# Minibinder design against a helix-turn-helix conjugative transposon-like protein

The target is the helix-turn-helix conjugative transposon-like domain-containing protein from Geosporobacter ferrireducens.

Target sequence: MRDLFDQAKGGNHEAIGAFLDIFKPILYKSSIVNGYFNEDHFQELSIKLIYCIKTFQFANVSDITAYFH

Starting binder sequence: MEKILRKVVELVIDDISKELGISEDEAEELVDMIMENAKNGDDEEDVINFILFQILPIVLIYGSRVGKSDEEIEELQKKAKELYIKLLAELN

Folding the sequences together gives this model.
Amino acid sequence: MRDLFDQAKGGNHEAIGAFLDIFKPILYKSSIVNGYFNEDHFQELSIKLIYCIKTFQFANVSDITAYFH
Amino acid sequence: MEKILRKVVELVIDDISKELGISEDEAEELVDMIMENAKNGDDEEDVINFILFQILPIVLIYGSRVGKSDEEIEELQKKAKELYIKLLAELN
């Protein structure tokens, strides 16, 4: 999982596509406006979603994970 | 751990649902989606971070649906992240 994030940050299209696939169902549903698919909304949001994927930084949770052991 | 994480995710989604016009049925589907995808984590840190990873795009997608600005979305993403980390620490 971590390696896939590093690949997506480096611009690897397959890695970015894998993360996009996770959100495509809700992305598609949110782009239906009054019963019609709004392609411009879908495309604009896809670009923002790619940015969100590429800029995601892991939170420091090491203290919390030690508890779960 | 999965029961604790699911509860945390439920609380975070419920909190942001108020601002994002997310219905109870939609919130349940989102929690199910988040937890199903989190099973792909290699260890506990990856699972915890993959949950956070999914929360941020959810705020983007649903915030955009209700017409929030980019600045409002970023603020809500920050709020959701802070709440998620806080609840993880409290429910240990």

All structures and outcomes here are computed predictions, and none has been tested by experiment.

## Step 1: Pro57Val

Pro57Val, in binder helix 3, raises predicted affinity over the starting design and becomes the running best. Proline lies against target Phe23, Leu49 and Cys52. Valine keeps the first two, while binder Phe53 picks up Cys52 and other contacts shift. The likely benefit is that valine stays compact and nonpolar while restoring a helical backbone hydrogen bond that proline cannot donate.

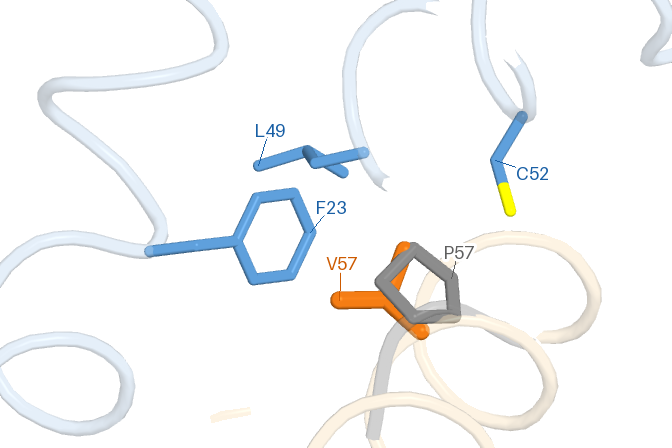
Pro57Val beside target Phe23, Leu49 and Cys52, with the old side chain gray, the new one orange and target residues blue. In every panel, a dashed line is a polar contact in that particular model; some don't hold up in repeat predictions, and the text doesn't count them.

## Step 2: Val57His

Val57His lowers predicted affinity, so valine stays. Histidine retains target Phe23 and Leu49, adds Cys52 and Ile53, and hydrogen-bonds to the Leu49 backbone. Burying a larger, polar ring in this hydrophobic patch probably costs more than the added contacts return.

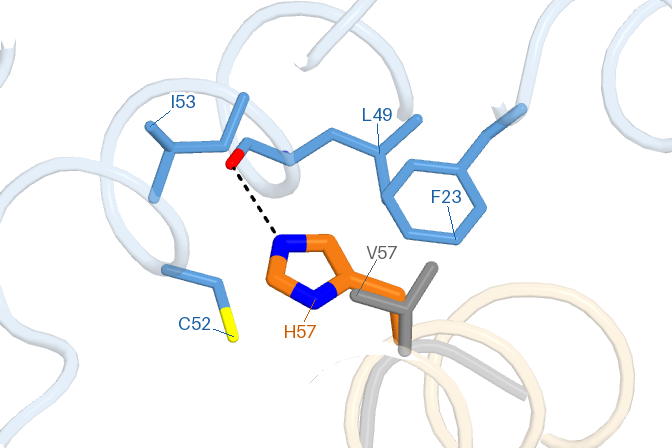
Val57His among target Phe23, Leu49, Cys52 and Ile53.

## Step 3: Phe50Arg/Gln54Thr

With Phe50Arg/Gln54Thr in helix 3, predicted affinity is lower. Binder Phe50 spans target Met1 and Ile22, whereas arginine reaches only Met1. Position 54 meets target Phe23 either way. A charge on this nonpolar surface is a plausible cause, but the two mutations are not separated.

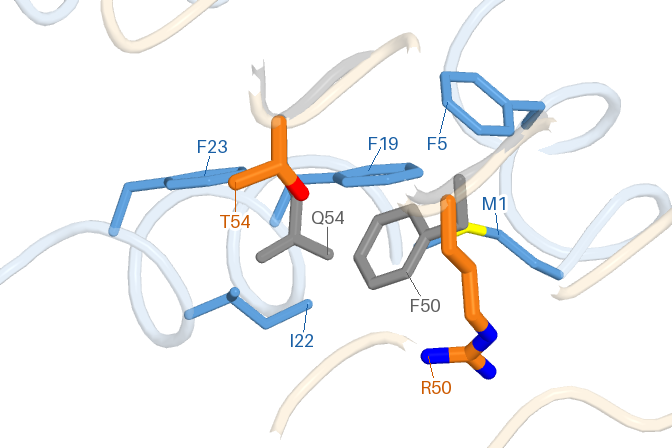
Phe50Arg/Gln54Thr with target Met1, Phe5, Phe19, Ile22 and Phe23.

## Step 4: Met1Phe/Ile58Leu/Asn92Tyr

Met1Phe/Ile58Leu/Asn92Tyr gives lower predicted affinity than the running best. The binder's first residue still rests on target Phe68, and position 58 still only grazes target Ile26. At the binder's C-terminus, tyrosine keeps target Tyr67 but loses Phe68, which may contribute.

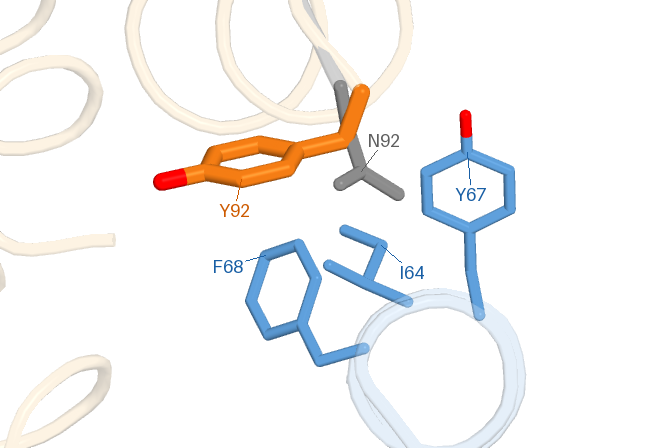
Asn92Tyr near target Ile64, Tyr67 and Phe68.

## Step 5: Asn49Ser

Asn49Ser, in helix 3, lowers predicted affinity. Asparagine sits against target Phe56 and Phe58 and hydrogen-bonds to the backbone of Ala59. Serine touches Phe58 and Val61, giving up both Phe56 and the bond. It is polar too, but seems too short to reach the same partner.

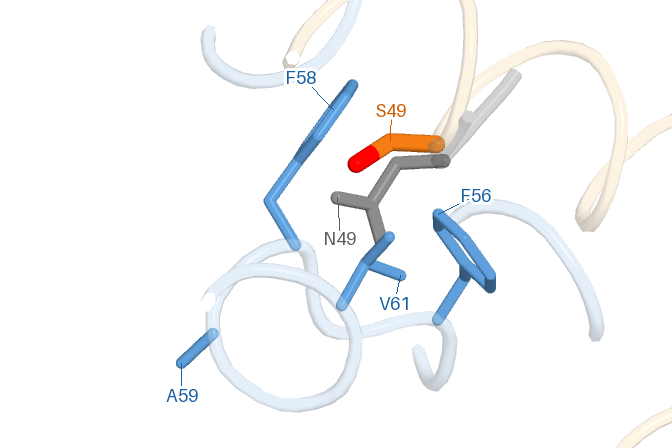
Asn49Ser with target Phe56, Phe58, Ala59 and Val61.

## Step 6: Asp46Gly

Asp46Gly, in helix 3, leaves predicted affinity about the same and is not kept. Aspartate leans on target Met1, while glycine only skims Met1 and Phe58. Binder Asp42 gains a hydrogen bond to the target Met1 backbone, which may compensate.

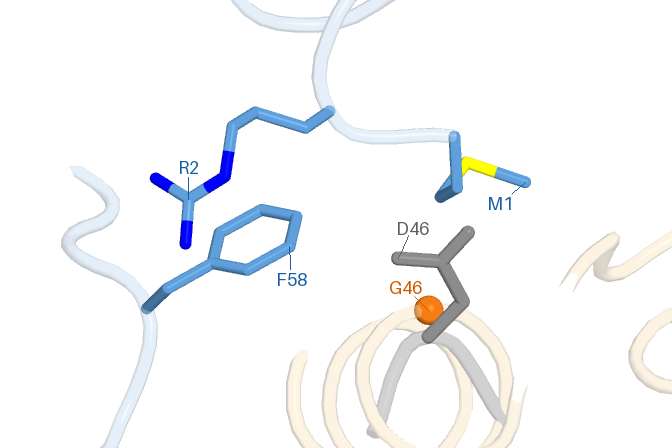
Asp46Gly near target Met1, Arg2 and Phe58.

## Step 7: Gln54Val

After Gln54Val, predicted affinity is lower. Both side chains contact target Phe23, so the contacts do not explain the drop. Valine, like the threonine of step 3, is branched at the beta carbon and may suit this helical site less well than glutamine.

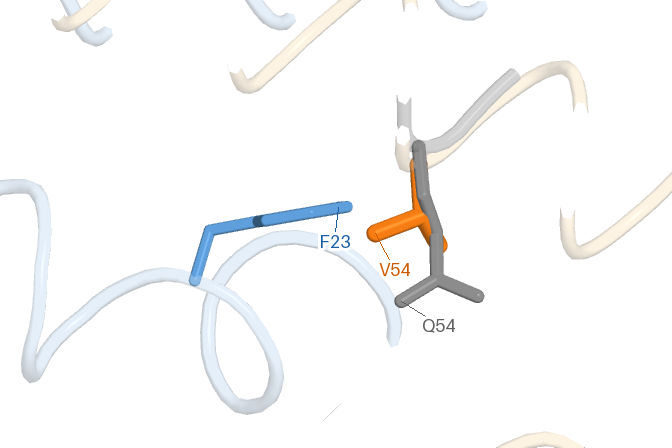
Gln54Val beside target Phe23.

## Step 8: Asn40Leu

Asn40Leu, in helix 2, gives higher predicted affinity and joins Val57 in the running best. Asparagine has no lasting target contact at this stage, whereas leucine settles against target Ile22. Pairing these aliphatic side chains probably extends the buried hydrophobic surface.

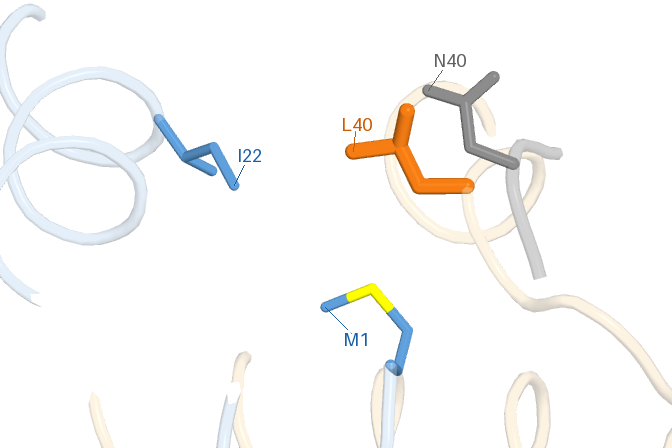
Asn40Leu with target Met1 and Ile22.

## Step 9: Met1Tyr/Asp70Ser

The pair Met1Tyr/Asp70Ser lowers predicted affinity. Tyrosine preserves methionine's contact with target Phe68, but serine in helix 4 loses the salt bridge from binder Asp70 to target Lys48. The missing charge pair is the likelier cause, although the aromatic first residue could share responsibility.

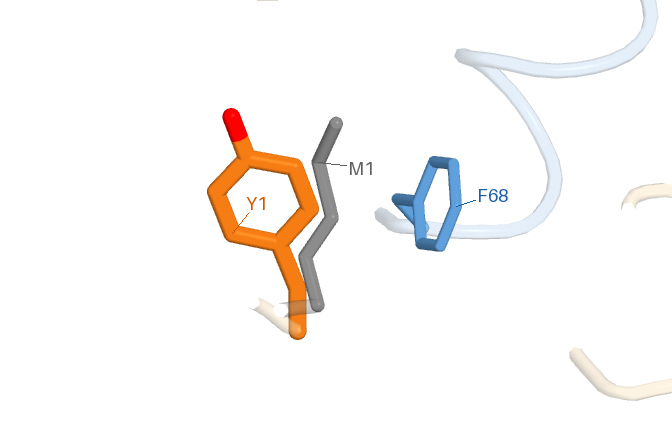
Met1Tyr beside target Phe68.

## Step 10: Asn37Ala

With Asn37Ala in helix 2, predicted affinity is lower. Old and new residues alike only brush target Ile22, and the contacts offer no explanation.

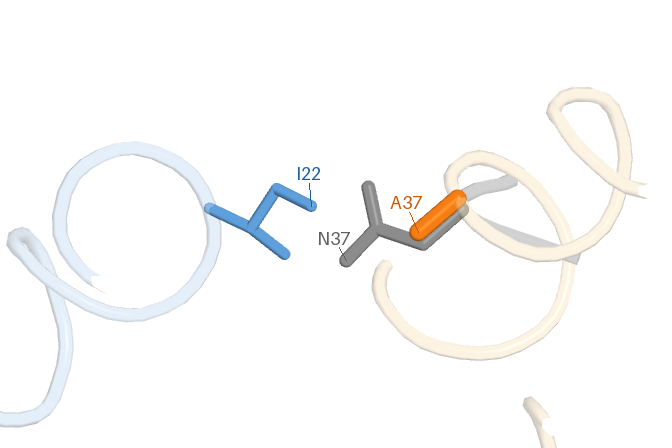
Asn37Ala near target Ile22.

## Step 11: Asn49Leu

Asn49Leu makes predicted affinity far lower. Like serine, leucine contacts target Phe58 and Val61 and loses Phe56 and the Ala59 hydrogen bond. Nearby, binder Asp46 separates from target Met1, and binder Ile48 from target Val61. Leucine is close to asparagine in size, so the two substitutions together suggest that this site needs an amide able to reach the target backbone.

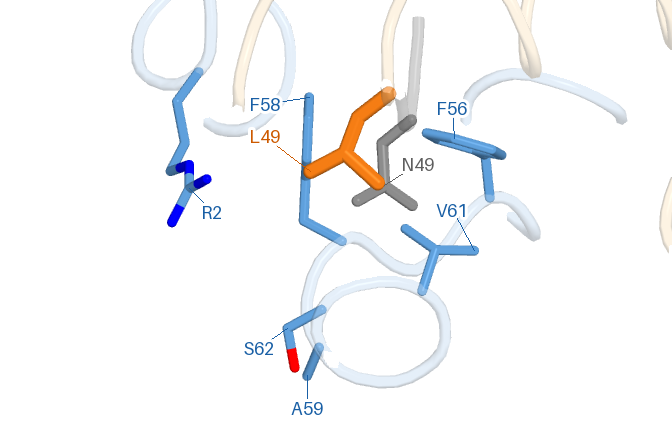
Asn49Leu among target Phe56, Phe58, Ala59 and Val61.

## Step 12: Glu44Met/Ile61Phe/Asn92Ser

Glu44Met/Ile61Phe/Asn92Ser hardly changes predicted affinity, and the running best stands. In helix 3, methionine trades glutamate's hydrogen bond to target His69 for contact with Thr65 and Phe68. Binder Phe61 keeps target Ile26 and Leu27 and adds Leu45 and Leu49, while binder Ser92 loses target Tyr67. Gains and losses may cancel, or each may be small.

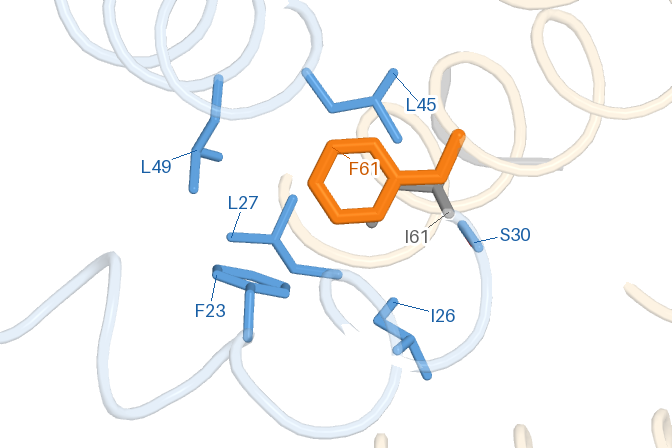
Ile61Phe among target Ile26, Leu27, Leu45 and Leu49.

## Step 13: Ile4Ala/Leu30Arg/Phe53Thr

With Ile4Ala/Leu30Arg/Phe53Thr, predicted affinity is far lower. Binder Phe53, in helix 3, nests among target Phe5, Phe19, Phe23, Cys52, Ile53 and Phe56, and threonine retains only Phe5. Binder Ala4 loses a faint contact with target Phe68, and binder Arg30 engages target Ile26 more fully than leucine. Emptying the aromatic pocket probably dominates, though that mutation is not tested alone.

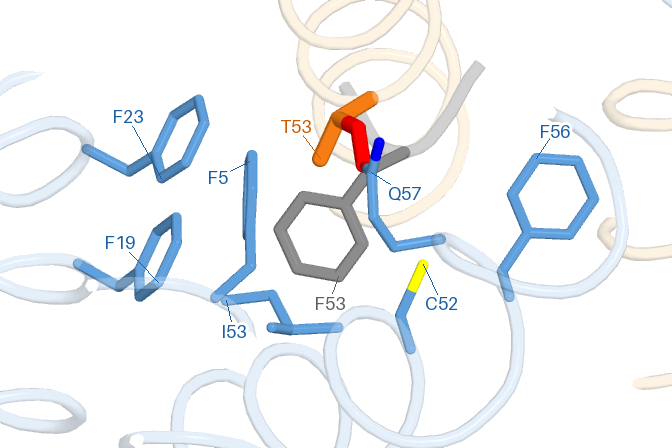
Phe53Thr with target Phe5, Phe19, Phe23, Cys52, Ile53 and Phe56.

## Step 14: Gly41Ala/Glu44Leu/Lys68Leu

Gly41Ala/Glu44Leu/Lys68Leu roughly matches the running best in predicted affinity and is set aside. In the binder's loops, position 41 still just grazes target Met1, and position 68 makes no stable target contact. Leucine at 44, like methionine, exchanges target His69 for Thr65 and Phe68, suggesting that this site accepts either polar or nonpolar contact.

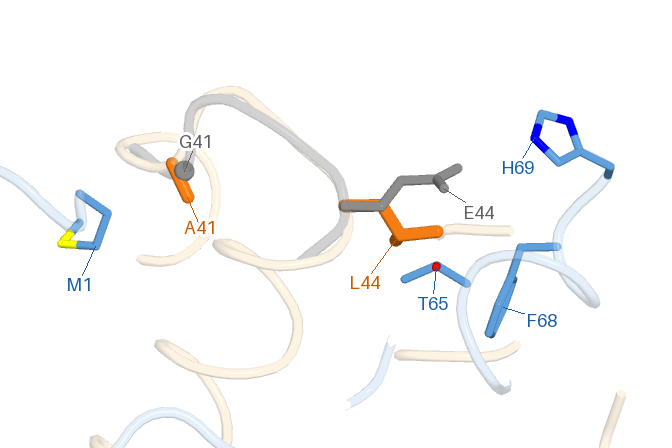
Gly41Ala/Glu44Leu with target Met1, Thr65, Phe68 and His69.

## Step 15: Gly41Pro/Leu60Ala/Asn92Gln

Gly41Pro/Leu60Ala/Asn92Gln yields higher predicted affinity, and all three mutations are carried forward. Proline makes fuller contact with target Met1 than glycine does and may stiffen its loop. Alanine largely withdraws from target Lys48, while binder Val57, Tyr62 and Ser64 gain target Cys52, Ile26 and Lys48 respectively, perhaps because helix 3 can sit closer. Glutamine keeps target Tyr67 and Phe68. No single mutation can be credited.

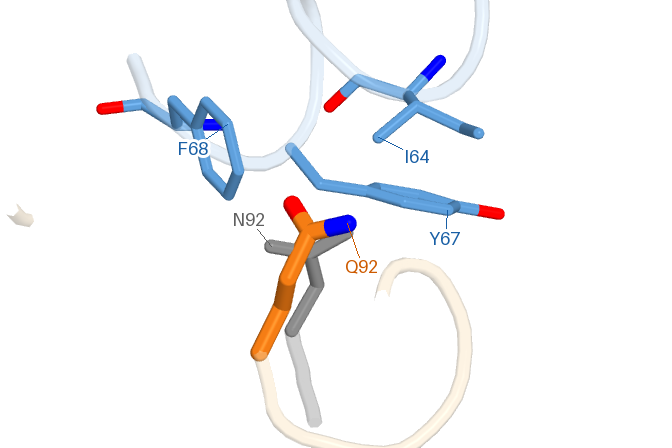
Asn92Gln near target Ile64, Tyr67 and Phe68.

## Step 16: Ile48Trp/Val57Pro

Ile48Trp/Val57Pro, both in helix 3, sends predicted affinity far lower. Tryptophan keeps isoleucine's contact with target Val61 but loses Phe68, and proline touches the same residues as valine. Binder Leu40 and Phe50 both leave target Ile22, and binder Leu88 leaves target Ile64. Step 1 already counts against proline, and tryptophan's bulk may disturb the fit further.

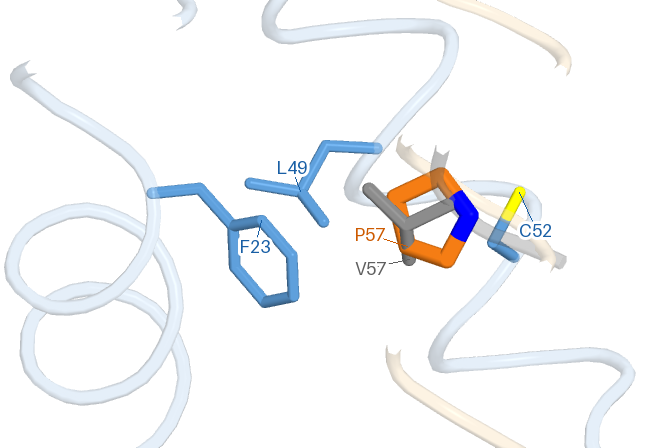
Val57Pro beside target Phe23, Leu49 and Cys52.

## Step 17: Ile85Phe/Ala89Lys

With Ile85Phe/Ala89Lys in helix 4, predicted affinity is higher, and both are kept. Isoleucine reaches only target Ile64, while phenylalanine also covers Ala59 and Val61. Lysine makes a glancing contact with target Asp63, where alanine has none. The wider nonpolar coverage is the likelier source of the gain, possibly helped by charge attraction, but neither mutation is isolated.

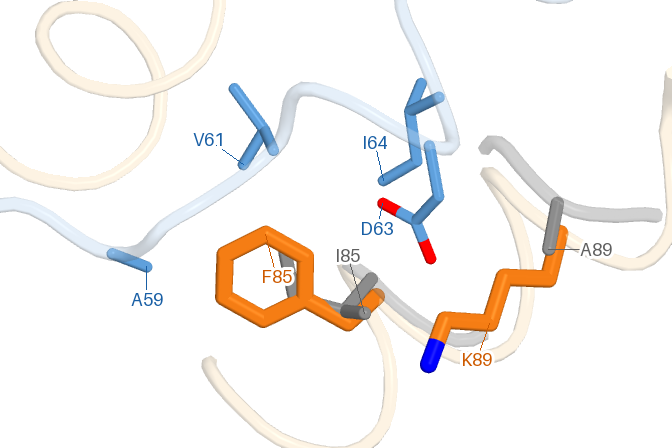
Ile85Phe/Ala89Lys with target Ala59, Val61, Asp63 and Ile64.

## The best design: Asn40Leu/Gly41Pro/Pro57Val/Leu60Ala/Ile85Phe/Ala89Lys/Asn92Gln

The design from step 17 is the best overall. Its predicted affinity is far higher than the starting design's, and its interface is modelled with confidence.

Final binder sequence: MEKILRKVVELVIDDISKELGISEDEAEELVDMIMENAKLPDDEEDVINFILFQILVIVAIYGSRVGKSDEEIEELQKKAKELYFKLLKELQ

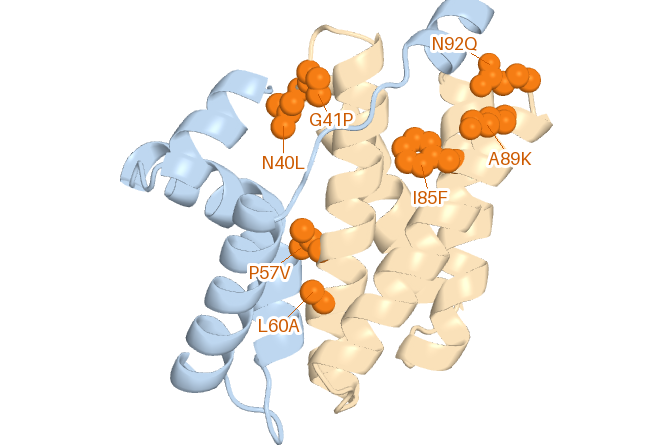
The final complex, with the target pale blue, the binder pale orange and side chains that differ from the start as orange spheres.

## What this target wants from a binder

The predictions favor a mostly hydrophobic face on binder helix 3. At its center, Phe53 fills the target's phenylalanine-rich pocket, and a compact nonpolar residue at 57 meets target Phe23 and Leu49. Binder Ile48 and Phe50 extend this face. The best-supported polar contact runs from binder Asn49 to the target Ala59 backbone. The salt bridge from binder Asp70 to target Lys48 also looks worth keeping, as do binder Gln54 and Asn37, whose roles are unclear.

Around that core, the predictions reward leucine at binder position 40, against target Ile22. Phenylalanine at 85, over target Ala59, Val61 and Ile64, is also favored, as are proline at 41 and alanine at 60, though each is seen only alongside other mutations. Binder positions 44 and 46 appear tolerant, and 61 seems to accept isoleucine or phenylalanine.

The predictions disfavor proline or histidine at binder position 57, serine or leucine at 49, and valine at 54. Combined mutations also argue against a small polar residue at 53, arginine at 50 and tryptophan at 48. Extra contacts alone do not ensure higher predicted affinity, and they seem to help where the side chain's size and polarity match the target surface it covers.